Nanobody mutations against a Chitinophagaceae DNA-binding protein

A tyrosine on a loop marked one side of this site, a stretch of strands and loops on a DNA-binding protein from Chitinophagaceae. The target sequence may be only one domain of that protein, and the binder was a nanobody. All structures and binding outcomes were computed, not measured. Numbering runs sequentially along each chain.

Target: MCKFITVALAAMITSFSVSAQTKITPDEAAKHIGDSVIVCGKIFGGRYFDKGENKITLLNMGAAYPQSPLTIVIEEAGRKNFTLKPEEFYTDKEVCISGVIKEFKGKPQIIVAKEADIVVKK

Starting nanobody: EVKLVESGGGLVQPGGSLRLSCAASGSISSLMAVGWYRQTPGKQRDLVADIIGDFIESYGDSVKGRFTISRDNTKNTVYLQMNSLKPEDTAVYYCYGASEDNPDYWGQGTQVTVSS

Predicted structure:
């Protein structure tokens, strides 16, 4: 005597399309501390600082230094994942950058670890 | 164009303190990095301390915990506070600055001598 009970009720997730990242301008960065965003705007310049023990690449997004509302940070470990010199290549280009906005000493920044996180518009 | 002029060097006894100042002729707020190097005869310039942007401070191993770098944009000046000075700190101290797209700027140096 066999009784087969077919129970096939998997109330599957429906929280899809809700995962779209917020797209912002560099001037809005301070309102999005801790958020994962896509920020689009112009890179006005940057420098690779390799003379001290803290080697770092900085790009200024939205305005030239020191008025830049958002700093793009490429740590030394991440710089090896770039096939180009970011501070030379991205200067004066419109880009979109995906990442989490952090705050350091009152200034918004995004740490970028790879070229794929910076997309040149056009 | 930025000109950098150091002051505050001199002779000091071991264990003493000095404060170096670096006055800029242009706005130091336009510089992405400011710092201090030192050089003894026959050697390359060594990093003493720098500030990159508003937030990254670095120190040479031999000065960490004894020296403090700071910048005051309202006074257009970079400082190096040197405490617990040792004879090994004897050198010419150079202020430097880096802009976004220009060559680095260097002061002419100030002598610091730590000797009894």
């Amino acid at each position: 005597m066999c009784k087969f009970i077919t129970v096939a009720l998997a109330a599957m997730i429906t929280s899809f399309s809700v995962s779209a990242q917020t797209k912002i301008t560099p001037d809005e960065a301070a309102k999005h501390i801790g958020d994962s965003v896509i920020v689009c705007g112009k890179i006005f310049g940057g420098r690779y600082f390799d003379k001290g023990e803290n080697k770092i690449t900085l790009l200024n997004m939205g305005a030239a230094y020191p008025q830049s509302p958002l700093t793009i940070v490429i740590e030394e470990a991440g710089r090896k994942n770039f096939t180009l010199k970011p501070e030379e290549f991205y200067t004066d280009k419109e880009v979109c950058i995906s990442g989490v906005i952090k705050e350091f000493k009152g200034k918004p920044q995004i740490i970028v670890a790879k070229e794929a996180d910076i997309v040149v518009k056009k | 164009e930025v000109k950098l002029v150091e002051s505050g060097g001199g002779l000091v006894q071991p264990g003493g303190s000095l404060r170096l100042s670096c006055a800029a002729s242009g706005s130091i707020s336009s510089l992405m990095a400011v710092g201090w190097y030192r050089q003894t005869p026959g050697k390359q310039r060594d990093l003493v301390a720098d500030i990159i942007g508003d937030f990254i401070e670095s120190y040479g191993d031999s000065v960490k915990g004894r020296f403090t770098i700071s910048r005051d944009n309202t006074k257009n000046t970079v400082y190096l506070q040197m405490n617990s000075l040792k004879p090994e700190d004897t050198a010419v101290y150079y202020c430097y600055g880096a802009s976004e797209d220009n060559p680095d700027y260097w002061g002419q140096g100030t002598q610091v001598t730590v000797s009894s």

Each variant was made from the best design so far, the incumbent, and compared with it. All mutations were in the binder.

1. Consider D50K, in CDR2. It was predicted to hurt binding badly. The aspartate had made no steady contact, whereas the lysine hydrogen-bonded to the backbone of target K51, and binder L47 left target G52. Placing a positive charge near a target lysine may have cost more than the bond returned.

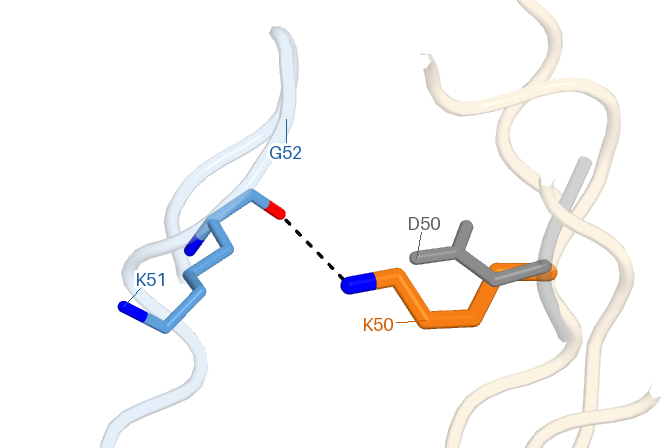
D50K beside target K51 and G52, with the old side chain gray, the new one orange and target residues blue. The close-ups each come from a single predicted structure, whose polar contacts are dashed; the discussion ignores those that don't recur across predictions.

2. The M32Y mutation, in CDR1, sharply reduced predicted affinity. Like methionine, tyrosine lay against target R47, F49, L58 and Y65. It added a hydrogen bond to target N60, and further contacts appeared elsewhere. These gains did not explain the result, though a rigid ring may have fitted poorly where a flexible chain had settled.

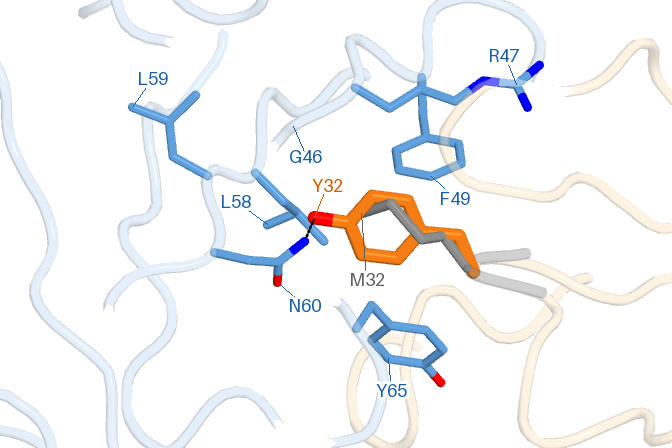
M32Y among target G46, R47, F49, L58, N60 and Y65.

3. Following S30T, in CDR1, the target was expected to be bound about as well as by the incumbent, which stayed. Both side chains only grazed target Y65 and P66, so the extra methyl group had little to act on. Small rearrangements around binder D54 and F55 brought no net advantage.

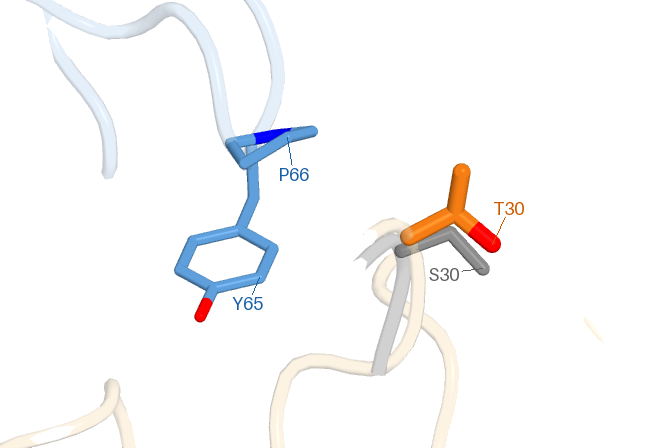
S30T beside target Y65 and P66.

4. With I52L in CDR2 and E100T in CDR3, modelled affinity sank far below the incumbent's. Leucine kept the contact with target F49 but lost target I56. Threonine rested on target G45 and G46 without the glutamate's hydrogen bond to N60. Altered branching and shorter reach were both plausible causes, and the pair could not be separated.

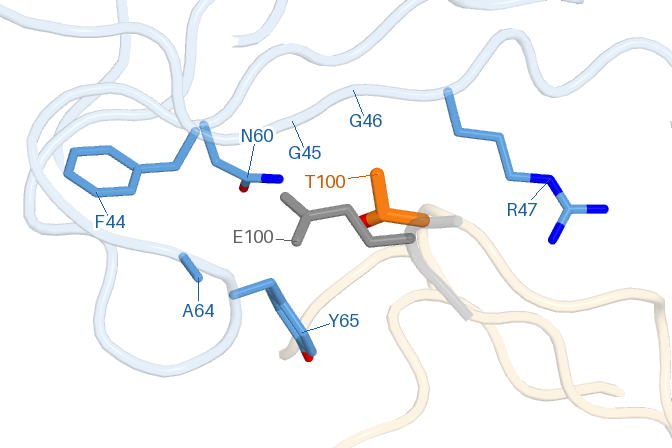
E100T near target G45, G46, N60 and Y65.

5. Take Y59A, in CDR2. It left predicted binding essentially unchanged and was not kept. Tyrosine and alanine alike scarcely reached target E53, suggesting that the ring contributed little. New contacts from binder L31 and E100 to target Y65 made no evident difference.

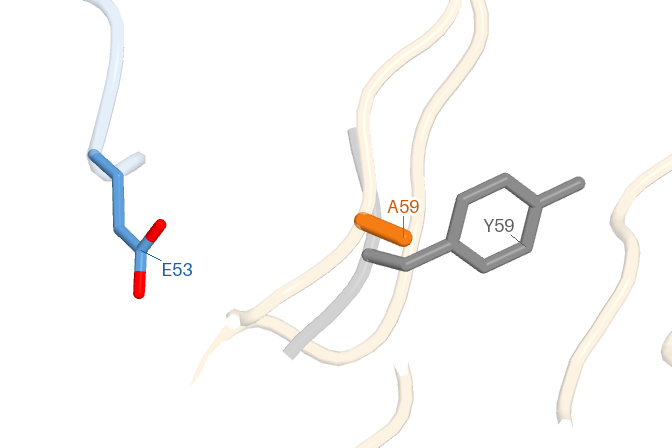
Y59A beside target E53.

6. The M32Q mutation lowered computed affinity. Glutamine still met target F49, L58 and Y65 but no longer lay against R47, and binder F55 slipped off target L58. Although close to methionine in length, glutamine ends in a polar amide, which probably suited this largely nonpolar pocket less well.

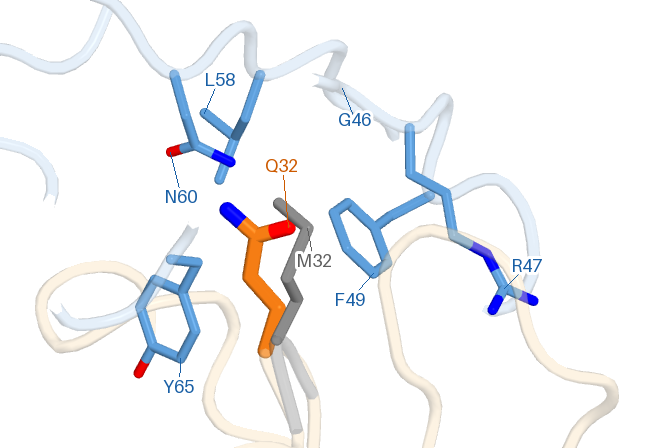
M32Q among target R47, F49, L58 and Y65.

7. After S30D, the model had the target bound about as well as before, and serine stayed. Aspartate made the same glancing approach to target Y65 and P66. Small polar side chains seemed interchangeable at this edge, even with a negative charge.

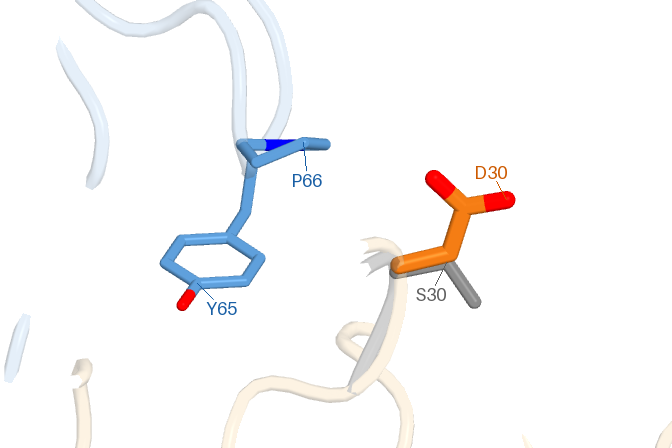
S30D beside target Y65 and P66.

8. For I56L, in CDR2, predicted affinity rose above the incumbent's, and the variant took its place. Leucine touched the same target residues as isoleucine, N54 and I56, while binder L47 lost target G52. No new contact accounted for the gain. Moving the branch farther from the backbone may have eased the fit.

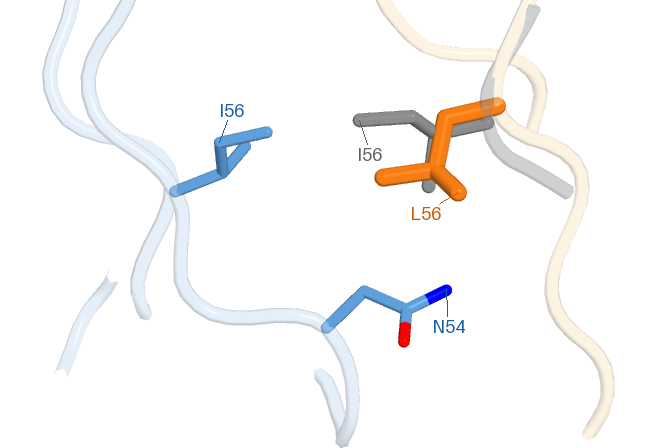
Binder I56L against target N54 and I56.

9. Consider I52S with E100Q. The pair was predicted to damage binding severely, and no reliable pose emerged. In the incumbent, I52 had covered target F49 and I56, while E100 had lain along target G45, A64 and Y65 and hydrogen-bonded to N60. Losing the hydrophobic bulk, the charge or both could have been responsible.

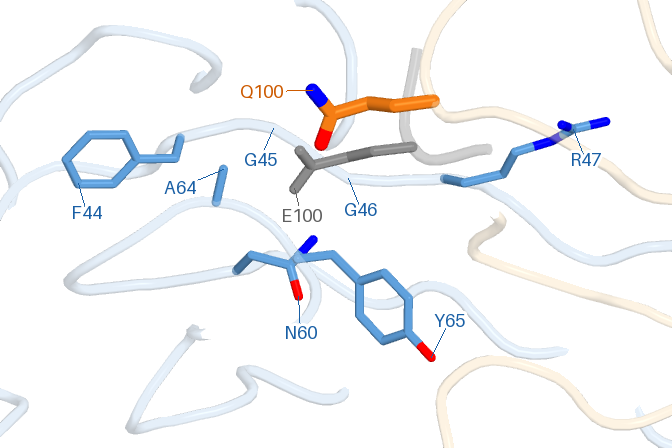
E100Q with target G45, N60, A64 and Y65.

10. The G53F and D54S mutations, in CDR2, together reduced predicted affinity. Glycine had hardly touched the target, whereas phenylalanine reached its L58, Y65 and T71. Serine traded the aspartate's salt bridge to target K107 for a hydrogen bond to Y65. Binder M32 and F55 lost target L58, and binder I52 lost target I56, so the ring may have crowded out established packing, though neither mutation was tested alone.

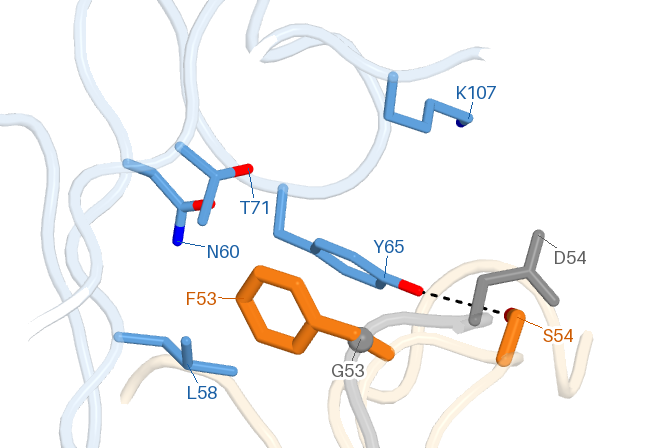
G53F and D54S near target L58, Y65, T71 and K107.

11. Following M32L and the CDR2 mutation F55W, the target was expected to be bound less well than by the incumbent. Leucine kept target R47, F49 and Y65 but missed L58. Tryptophan also gave up L58, retained target F104 and K105, and added I56, Q109 and a backbone hydrogen bond to K105. Binder D54 lost its salt bridge to target K107. The broader aromatic contact apparently did not offset these losses, which could not be assigned to either mutation.

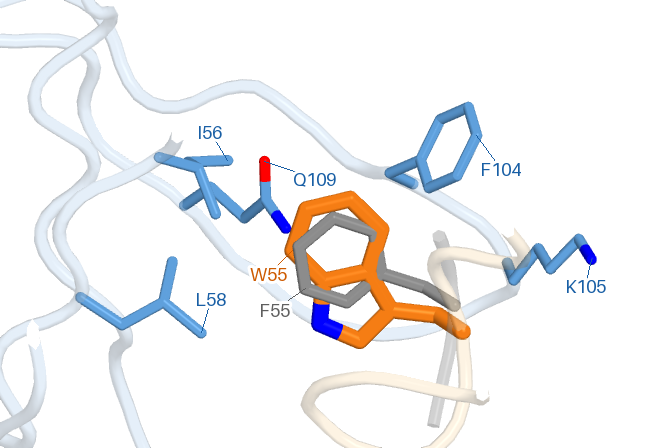
F55W among target I56, L58, F104, K105 and Q109.

12. With L31F in CDR1 and S58N in CDR2, computed affinity climbed above the incumbent's, and both were carried forward. Leucine had only brushed target Y65, but F31 hydrogen-bonded to it through its own backbone. Serine had barely reached target N54, whereas asparagine lay against G52 and N54 and bonded to both the backbone and side chain of N54. An amide can donate and accept hydrogen bonds, which suits such a loop, but the credit belonged to the pair.

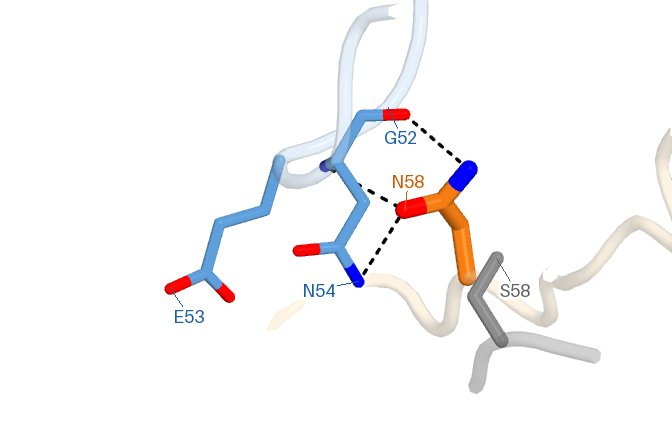
S58N against target G52, E53 and N54.

13. Take M32I. It was predicted to hurt binding greatly. Isoleucine kept target F49, L58 and Y65 but lost R47, and binder E100 came away from target A64. Hydrophobicity alone seemed insufficient here, and the pocket probably also favored methionine's long, unbranched shape.

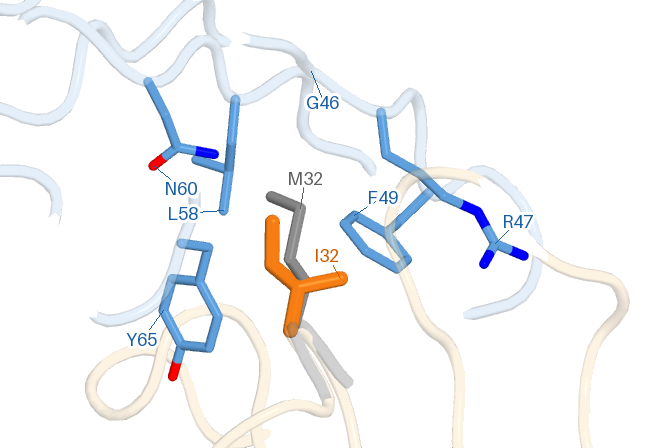
M32I among target R47, F49, L58 and Y65.

14. The D54F and N58S mutations jointly lowered modelled affinity. Phenylalanine leaned on target Y65 and K107, giving up the salt bridge to K107 and a backbone hydrogen bond to K105. Serine retained only the bond to the backbone of target N54. The result was consistent with a useful role for binder N58, but did not isolate it.

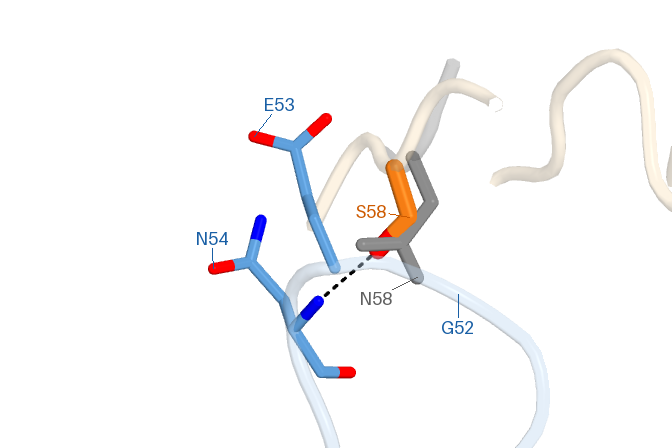
N58S beside target G52, E53 and N54.

15. After S30F, the target was predicted to be bound better, and this variant became the incumbent. Serine had skimmed target Y65 and P66, and phenylalanine merely skimmed Y65. Elsewhere, binder N58 gained a hydrogen bond to the backbone of target E53, and binder F55 left target L58. The ring's own contacts did not explain the gain. It may have shifted the loop or the pose in a way that threonine and aspartate had not.

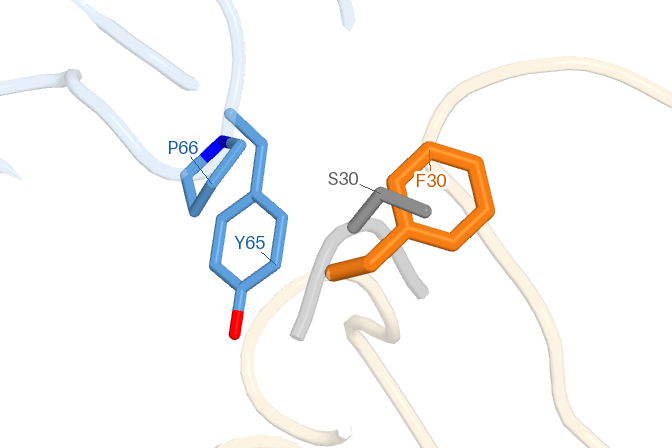
S30F beside target Y65 and P66.

16. For D104F, in CDR3, predicted affinity fell below the incumbent's. The aspartate's salt bridge to target R47 gave way to simple packing against that arginine, and binder A98 lost target F49. An aromatic ring can stack on arginine, but an opposite charge appeared to serve better here.

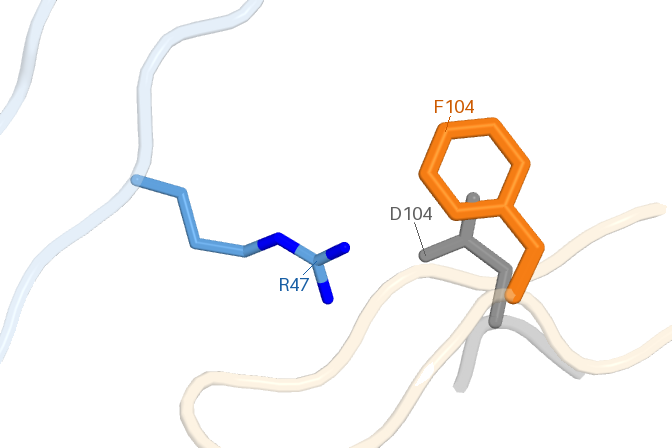
Binder D104F against target R47.

17. Consider A33G, in CDR1. It weakened predicted binding. Alanine's methyl group had rested on target F49, which glycine scarcely reached. The mutation probably left a small gap and may also have loosened the backbone.

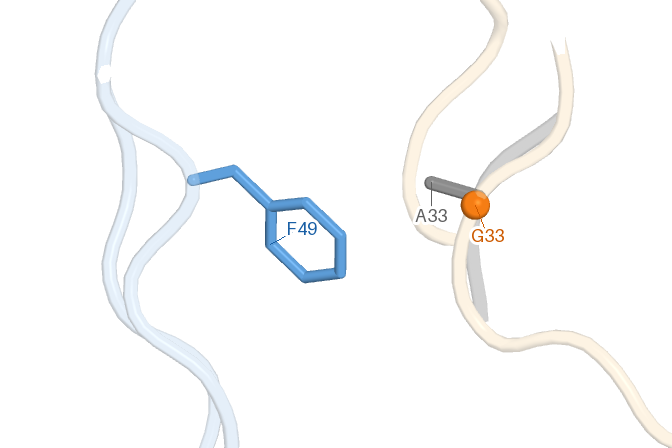
A33G beside target F49.

The best design overall was variant 15, carrying S30F, L31F, I56L and S58N. It was predicted to bind far better than the starting nanobody, and its interface was modelled with confidence.

Final nanobody: EVKLVESGGGLVQPGGSLRLSCAASGSISFFMAVGWYRQTPGKQRDLVADIIGDFLENYGDSVKGRFTISRDNTKNTVYLQMNSLKPEDTAVYYCYGASEDNPDYWGQGTQVTVSS

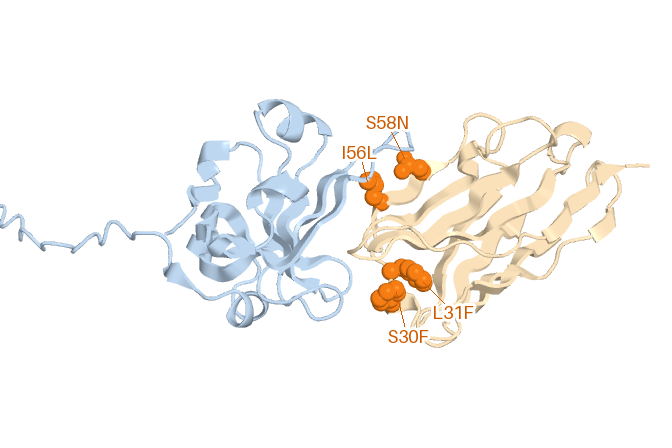
The final complex, with the target pale blue, the binder pale orange and side chains that differ from the start as orange spheres.

The predictions favored close nonpolar packing around target F49. Binder M32 spanned target R47, F49, L58 and Y65, and was preferred to aromatic, polar and branched replacements. Binder A33 supplied a useful methyl group, with I52 and A98 also covering F49. Nearby, leucine was favored over isoleucine at binder position 56, against target N54 and I56.

Around this core, the models favored polar partners: binder D104 for target R47, E100 for target N60, and N58 for the target loop from G52 to N54. The support for E100 and N58, like that for I52, D54 and F31, came only from paired mutations. Near target Y65, they favored phenylalanine at binder position 30, for reasons that remained unclear.

The predictions argued against lysine at binder position 50, glycine at 33, trading the charge at 104 for a ring, and replacing M32. Added contacts alone were a poor guide, since several variants gained them and still lost predicted affinity.